Biochemist: This site on a fungal Arf GTPase activating protein mixes greasy helical surface with charged side chains. How can an antibody Fv cover the first while satisfying the second?

The target: MSTRFQRTADKSLNQKHAKILKTCLDRLENKYCADCKKKDPRWASWNLGIFVCITCSGTHRSMGTHISRVKSVDLDTWTPEQVENMVLWGNTKANLYWEANLENKRPPER

The starting Fv: VH: QVQLQESGPGLVAPSQSLSITCTVSGFSLTSKAVNWVRQPPGKGLEWLGMIWGDGGAYYNSALKSRLSISKDNSKSQVFLKMNSLHTDDTARYYCARVTFSVSDYWGQGTTVTVSS VL: DIVLTQSPASLSASVGETVTITCRASGNINNNLAWYQQKQGKSPQLLVYYADLLEDGVPSRFSGSGSGTQYSLKINSLQPDDFGSYYCQHFYDDDKTFGGGTKLEIK

Predicted complex (target, then binder):
Amino acid sequence: MSTRFQRTADKSLNQKHAKILKTCLDRLENKYCADCKKKDPRWASWNLGIFVCITCSGTHRSMGTHISRVKSVDLDTWTPEQVENMVLWGNTKANLYWEANLENKRPPER
Amino acid sequence: QVQLQESGPGLVAPSQSLSITCTVSGFSLTSKAVNWVRQPPGKGLEWLGMIWGDGGAYYNSALKSRLSISKDNSKSQVFLKMNSLHTDDTARYYCARVTFSVSDYWGQGTTVTVSS
Amino acid sequence: DIVLTQSPASLSASVGETVTITCRASGNINNNLAWYQQKQGKSPQLLVYYADLLEDGVPSRFSGSGSGTQYSLKINSLQPDDFGSYYCQHFYDDDKTFGGGTKLEIK
Repeated sequence: MSTRFQRTADKSLNQKHAKILKTCLDRLENKYCADCKKKDPRWASWNLGIFVCITCSGTHRSMGTHISRVKSVDLDTWTPEQVENMVLWGNTKANLYWEANLENKRPPER
Repeated sequence: QVQLQESGPGLVAPSQSLSITCTVSGFSLTSKAVNWVRQPPGKGLEWLGMIWGDGGAYYNSALKSRLSISKDNSKSQVFLKMNSLHTDDTARYYCARVTFSVSDYWGQGTTVTVSS
Repeated sequence: DIVLTQSPASLSASVGETVTITCRASGNINNNLAWYQQKQGKSPQLLVYYADLLEDGVPSRFSGSGSGTQYSLKINSLQPDDFGSYYCQHFYDDDKTFGGGTKLEIK
């Protein structure tokens, strides 16, 4: 059963998550798609901790969810765990880690 | 019921090393980072460092040469080590859980006195 | 390195008054700022994060505001339980430094 209080609480959490993700996107490291460097990415691979443009998000979807799990920053609902992962990683740290520990497994730049 | 508890030596001599253990419950050290913060008597808070899920650590740049943070995920423990102690390292030492880059749950702290 | 300067360093106020504490950063921190309350003899407690998001369980008479280099914590209708020390902290870069603190005393 959904009450007005429960729906209001869910909306408030989603607004907080949106603020946090927007703050992440305002950091210089996240201003450019992690893969192709196109400006102002609005999508994310939340398990890899990277922000990507819509085109590269489509490439990530084609790789399968065992490799990359993609969400829209603007259109999707995020769990706290997904938001935390984006806060902890970001494009610079994730690219250094994944390139050091995985060979050429990420999709190529378009 | 997130809990953090610090356990330290109480009294340590100058030039020696400090070791403090933070024991956590109610969350996994693989999913949350942990901050270390200290507070000298009558003074403000000083951030010391943070260890995050994969074991990487960030340190206060002014103290980095003397600090080491590590953890044991299976024991739910985080360790702070500080070398070459001075009397002005006397403080209450806290560990705190990090969510969204902020410290949302704190231990009660443990007092360490550096004195001959 | 980013330095946070809190003002005032101490403040006396009466119950029912509204007080404002400021935190100025030496460089733009893009809302990467939190506020903590520490009552005497107790651990700090999170009040506000990301400049203006209120932590669950914190009374709505607390509010954060600001952007860029200037941030404020406002306490409406001051209560006896509100006295203690207040600290801002940034998390903009690798050094997560605190401000020097503001001690709030009840007249």

Structural biologist: All structures and binding verdicts here are computed, not measured. Numbering is sequential along each chain; antibody residues are marked heavy or light, and the rest are the target's. Initially, heavy F100 lies against I20, P80, V83 and E84, heavy W52 against L88 and K93, and light Y50 against I20 and T23. Light D52 and D56 form salt bridges with K19 and K16, respectively.

Biochemist: What does heavy D54G + light N30I do?

Structural biologist: Heavy D54 grazes W89 and Y97, and light N30 grazes T23 and D26. The variant is predicted to bind more tightly and becomes the parent. The glycine makes no lasting contact, while the isoleucine rests on D26. Light L53 also reaches I20, and light Y92 gains a backbone hydrogen bond to R27. Closer light-chain packing may explain the gain.

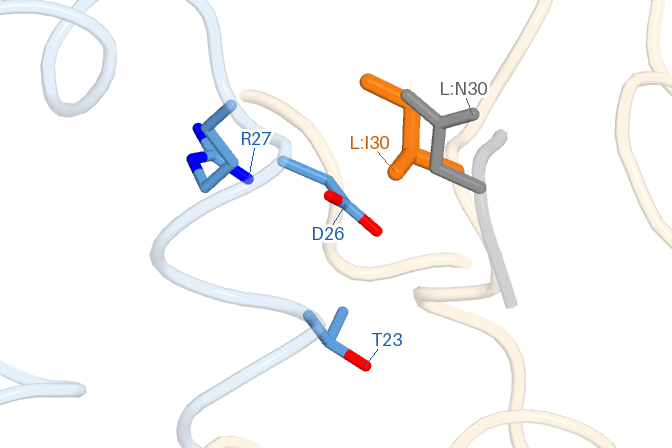
Light N30I near T23, D26 and R27, with the old side chain gray, the new orange and target residues blue. In every panel, a dashed line is a polar contact in that particular model; the description keeps to bonds found in a majority of the models.

Biochemist: And heavy T99I + F100I?

Structural biologist: Heavy T99 brushes E84, and heavy F100 covers the patch around I20 and V83. The modelled interaction gets much weaker, with no reliable placement of the antibody. Perhaps branched isoleucine cannot replace a broad, flat ring.

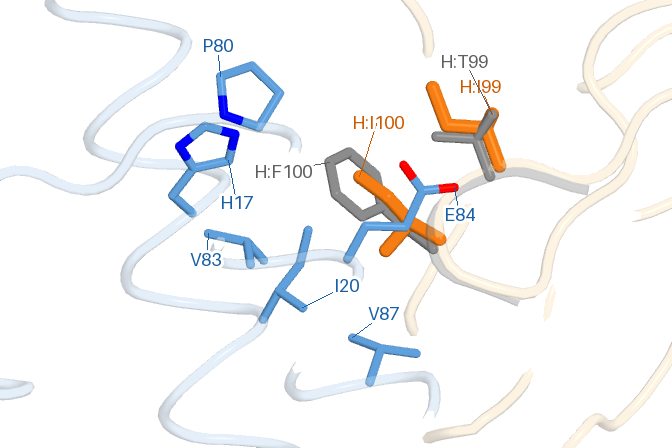
Heavy T99I + F100I beside I20, P80, V83 and E84.

Biochemist: What about heavy F100H + light Y50S?

Structural biologist: Both original rings touch I20. This is a far poorer predicted binder, lacking a dependable pose. Smaller, more polar side chains probably cover that hydrophobic residue badly.

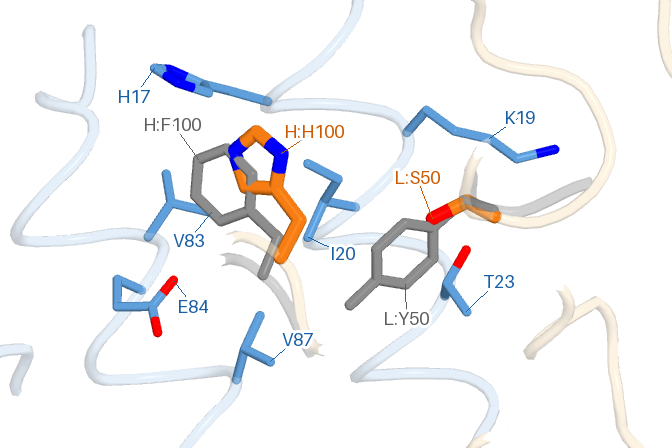
Heavy F100H + light Y50S, overlaid on the parent's pose, near I20, T23 and V83.

Biochemist: How does light Y49F + F91Y fare?

Structural biologist: Light Y49, in the framework, skims K16 and I20; light F91 skims R27. The variant is predicted to bind more weakly. The new phenylalanine keeps its marginal contacts and the new tyrosine has no steady ones, which does little to explain the loss.

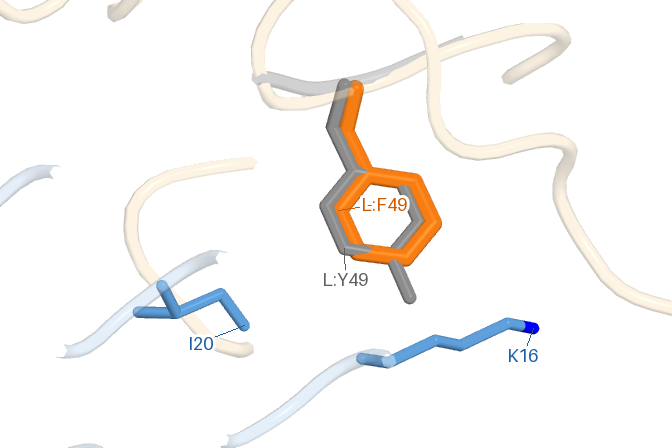
Light Y49F beside K16 and I20.

Biochemist: And heavy A33Q + heavy F100Y + light N32Y?

Structural biologist: Heavy A33 has no regular partner, heavy F100 occupies the I20 patch, and light N32 grazes T23 and R27. The modelled interaction gets stronger, so all three carry forward. Heavy Y100 retains a ring and hydrogen-bonds to H17, heavy Q33 meets L88, and light Y32 lies against T23 and R27, bonding to the T23 backbone. Heavy K32 also gains a salt bridge to E84. Tyrosine plausibly suits greasy surfaces with polar edges, though no single mutation can take the credit.

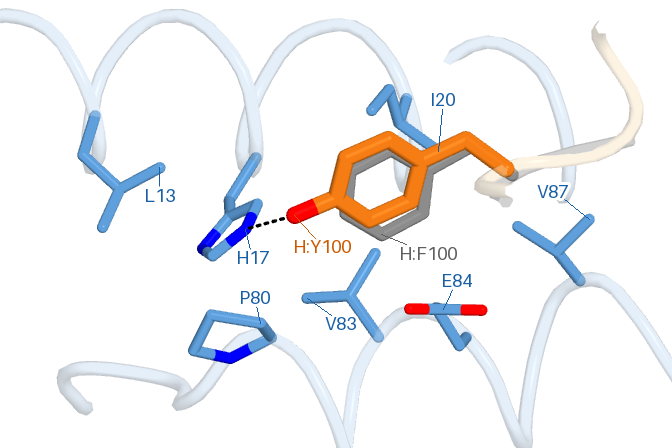
Heavy F100Y among H17, I20, V83 and E84.

Biochemist: What happens with heavy Y100K + light D56F?

Structural biologist: Heavy Y100 bonds to H17, and light D56 pairs with K16. Predicted binding is far weaker, and the complex has no trustworthy arrangement. Placing a charge on the hydrophobic patch and removing a salt bridge could both hurt.

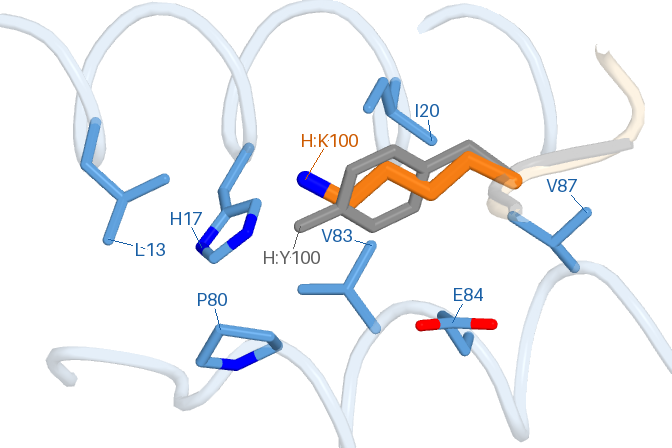
Heavy Y100K, overlaid on the parent's pose, near H17, I20 and E84.

Biochemist: And light L53P + L54W?

Structural biologist: In CDR-L2, light L53 touches K16, K19 and I20, while light L54 has no steady contact in this parent. The result is a much poorer predicted binder. Proline loses the leucine's contacts, and heavy Q33 leaves L88. The tryptophan makes a backbone hydrogen bond to K16, heavy Y100 reaches P80 and light Y49 meets I20, but these apparently cannot compensate. Proline may also distort the loop.

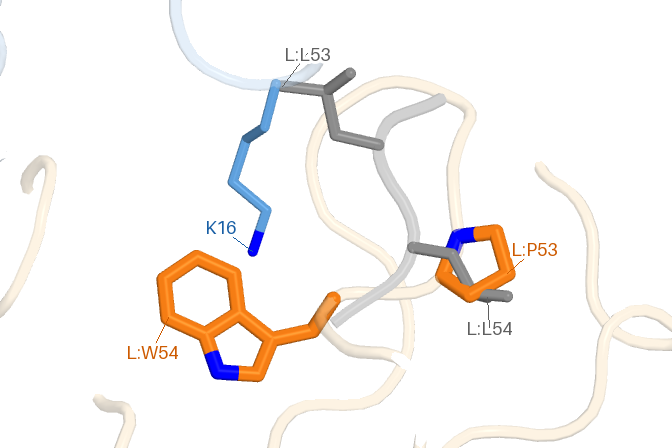
Light L53P + L54W near K16, with the parent overlaid on the variant's pose.

Biochemist: What about light I30V + Y50D + L53V?

Structural biologist: Light I30 contacts D26 and R27, while light Y50 and L53 share I20. The modelled interaction weakens sharply, leaving the pose uncertain. Shorter side chains and a carboxylate facing I20 probably spoil the nonpolar fit.

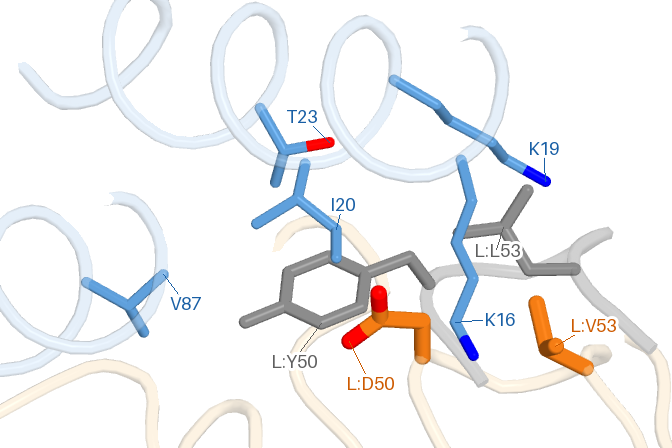
Light Y50D + L53V near K16, K19, I20 and T23.

Biochemist: And heavy K32Y + Y100Q?

Structural biologist: Both original residues engage E84, the lysine by charge and the tyrosine by packing. This variant is predicted to bind far more weakly and cannot be placed reliably. Glutamine can hydrogen-bond, but likely cannot replace the ring's surface, and the salt bridge's positive partner is gone too.

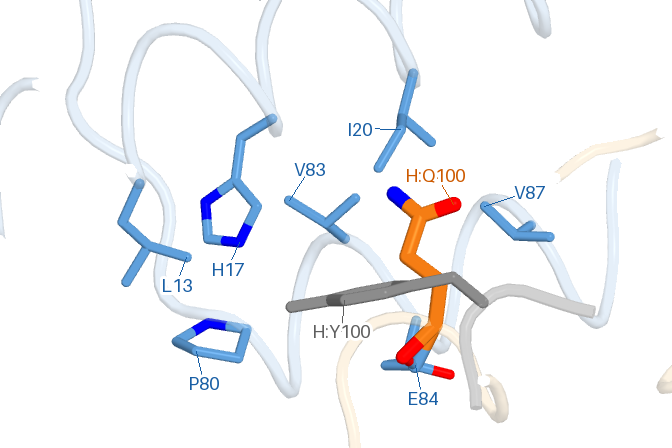
Heavy Y100Q among H17, I20, V83 and E84.

Biochemist: How about light Y49F + Y50S?

Structural biologist: Light Y49 brushes K16 and I20, and light Y50 covers I20 and T23. Predicted binding becomes much weaker, without a convincing pose. Light Y49F appeared earlier in a milder loss, which casts suspicion on removing the light Y50 ring.

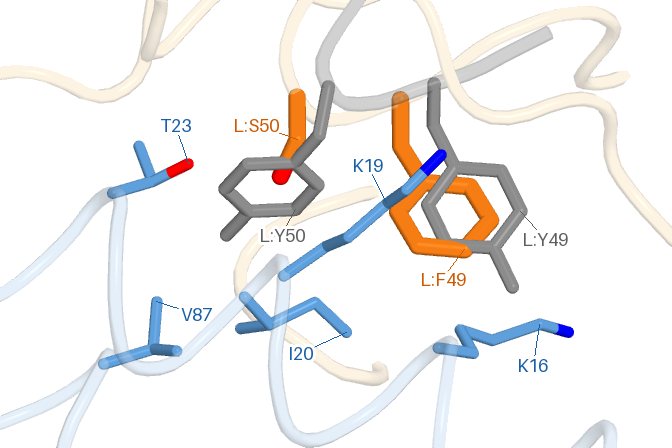
Light Y49F + Y50S near K16, I20 and T23.

Biochemist: What does light I30R + Y32H do?

Structural biologist: These CDR-L1 residues share R27, with the isoleucine also on D26 and the tyrosine on T23. Predicted binding is about the same, so the parent stays. Arginine forms a salt bridge with D26, bonds to its backbone and touches L28, but approaches the positive K31. Histidine keeps the packing and hydrogen-bonds to R27 instead of T23. Repulsion and the cost of shedding water may cancel the gains.

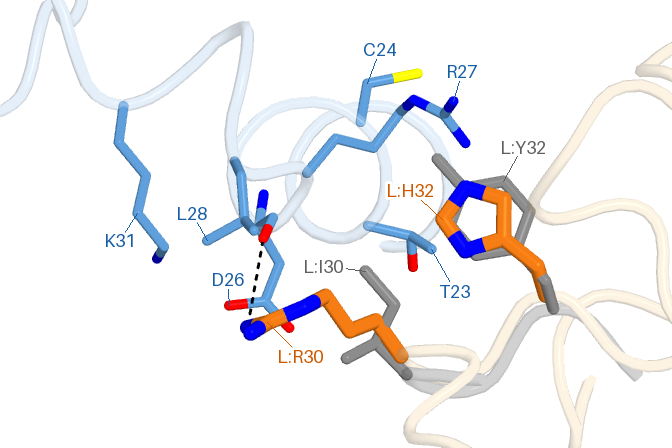
Light I30R + Y32H near T23, D26, R27 and K31.

Biochemist: And heavy Y100Q + light Y49D?

Structural biologist: Heavy Y100 spans H17, I20, V83 and E84, while light Y49 only skims K16 and I20. It is a far poorer predicted binder, with no settled pose. The missing heavy-chain ring is again a likely cause, though an acid near I20 may contribute.

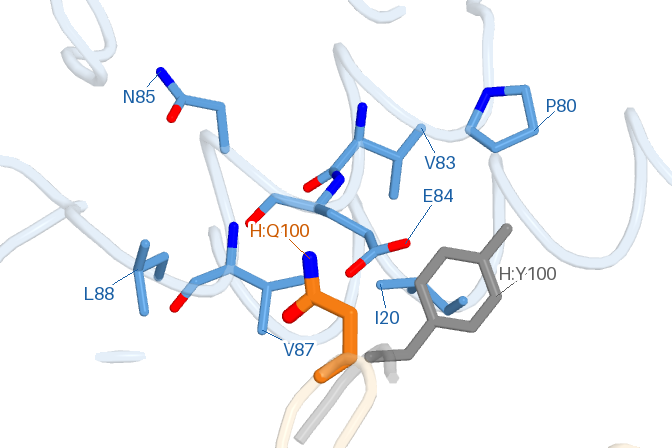
Heavy Y100Q, overlaid on the parent's pose, near I20, V83 and E84.

Biochemist: What about heavy W52Y + S101L?

Structural biologist: Heavy W52 leans on L88 and K93, and heavy S101 just reaches V87. The variant is predicted to bind more tightly and becomes the parent. Tyrosine keeps L88 and trades K93 for contact and a hydrogen bond with R110. Leucine covers V87 and L88, plausibly burying hydrophobic surface that serine leaves open.

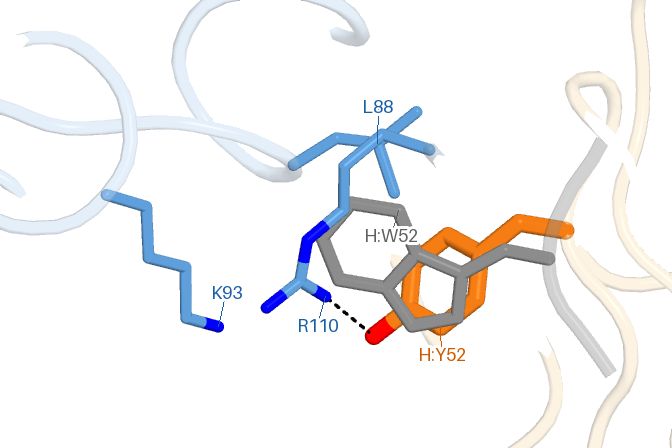
Heavy W52Y beside L88, K93 and R110.

Biochemist: And heavy Y52W + light Y32I?

Structural biologist: Heavy Y52 engages L88 and R110; light Y32 rests on T23 and R27. The modelled interaction gets weaker. Tryptophan touches L88 and W89 but loses R110, isoleucine keeps both partners, and heavy T99 loses its packing against E84. That suggests the R110 bond matters, although the light-chain mutation could share the blame.

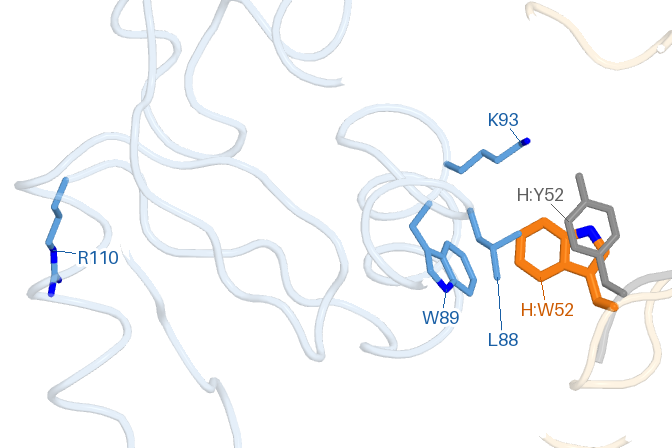
Heavy Y52W beside L88, W89 and R110.

Biochemist: How does heavy V98T + light Y32W fare?

Structural biologist: Heavy V98 grazes E84, and light Y32 sits against T23 and R27. The modelled interaction is essentially unchanged, and the parent stays. Threonine remains marginal, while tryptophan hydrogen-bonds to T23 and touches C24, R27 and V87. Heavy Y100 gains P80 as heavy T99 loses E84, so the changes may balance.

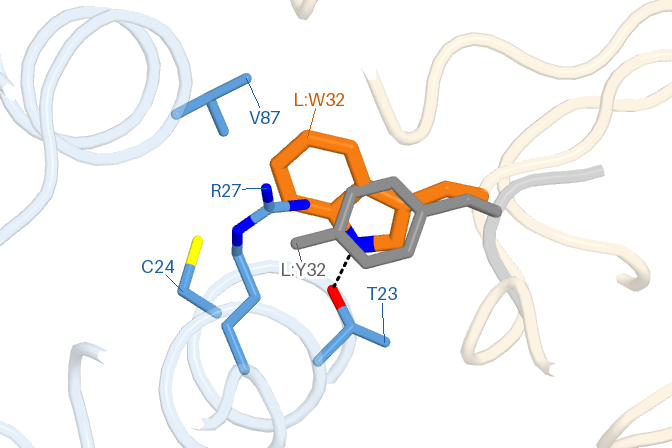
Light Y32W among T23, C24, R27 and V87.

Biochemist: And heavy G56N + light N31T?

Structural biologist: Heavy G56 has no steady partner, and light N31 brushes K19 and T23. This is a comparable predicted binder, and neither mutation is kept. The new asparagine finds no partner, threonine hydrogen-bonds to T23, and light Y50 gains a backbone bond to K19. Those bonds may merely replace ones to water.

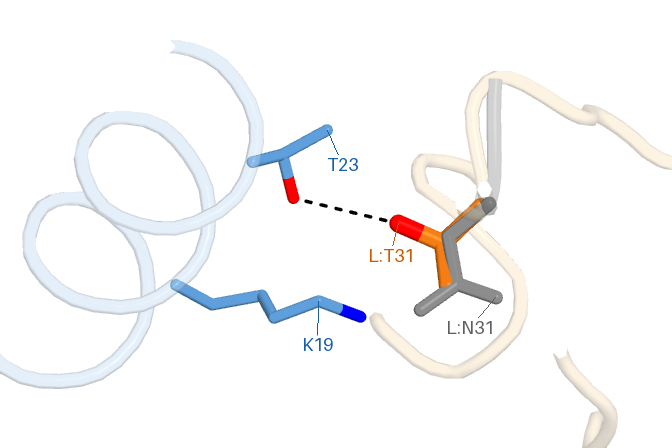
Light N31T beside K19 and T23.

Biochemist: Which design is best overall?

Structural biologist: The one carrying heavy A33Q + W52Y + D54G + F100Y + S101L and light N30I + N32Y. It is predicted to bind far more tightly than the start, with a confidently modelled interface.

Its sequence: VH: QVQLQESGPGLVAPSQSLSITCTVSGFSLTSKQVNWVRQPPGKGLEWLGMIYGGGGAYYNSALKSRLSISKDNSKSQVFLKMNSLHTDDTARYYCARVTYLVSDYWGQGTTVTVSS VL: DIVLTQSPASLSASVGETVTITCRASGNIINYLAWYQQKQGKSPQLLVYYADLLEDGVPSRFSGSGSGTQYSLKINSLQPDDFGSYYCQHFYDDDKTFGGGTKLEIK

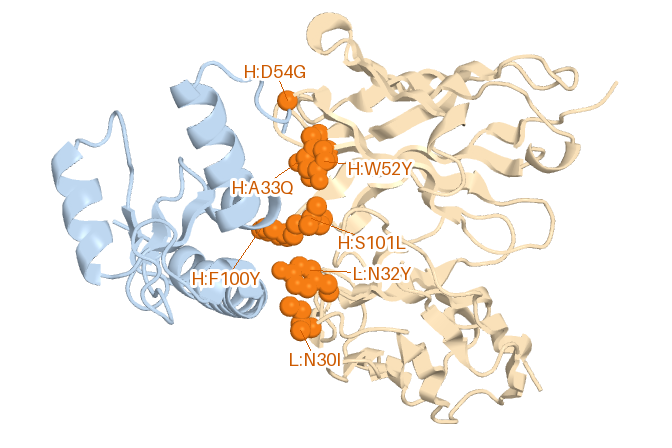
The final complex, with the target pale blue, the binder pale orange and side chains that differ from the start as orange spheres.

Biochemist: So what does this target want?

Structural biologist: The predictions favor aromatic cover around I20, from tyrosines at heavy 100 and light 50, supported by light L53. They favor heavy L101 over V87 and L88, heavy Q33 beside L88, and heavy Y52 reaching R110. Light 30 and 32 pack along T23, D26 and R27 with more latitude: tyrosine, histidine and tryptophan at light 32 all appear in comparable designs. Around this core, heavy K32 pairs with E84, light D52 with K19, and light D56 with K16.

Because mutations come in groups, individual roles remain inferences. Still, the predictions argue against replacing the central rings with smaller or charged side chains, putting proline at light 53, or counting on extra peripheral hydrogen bonds alone.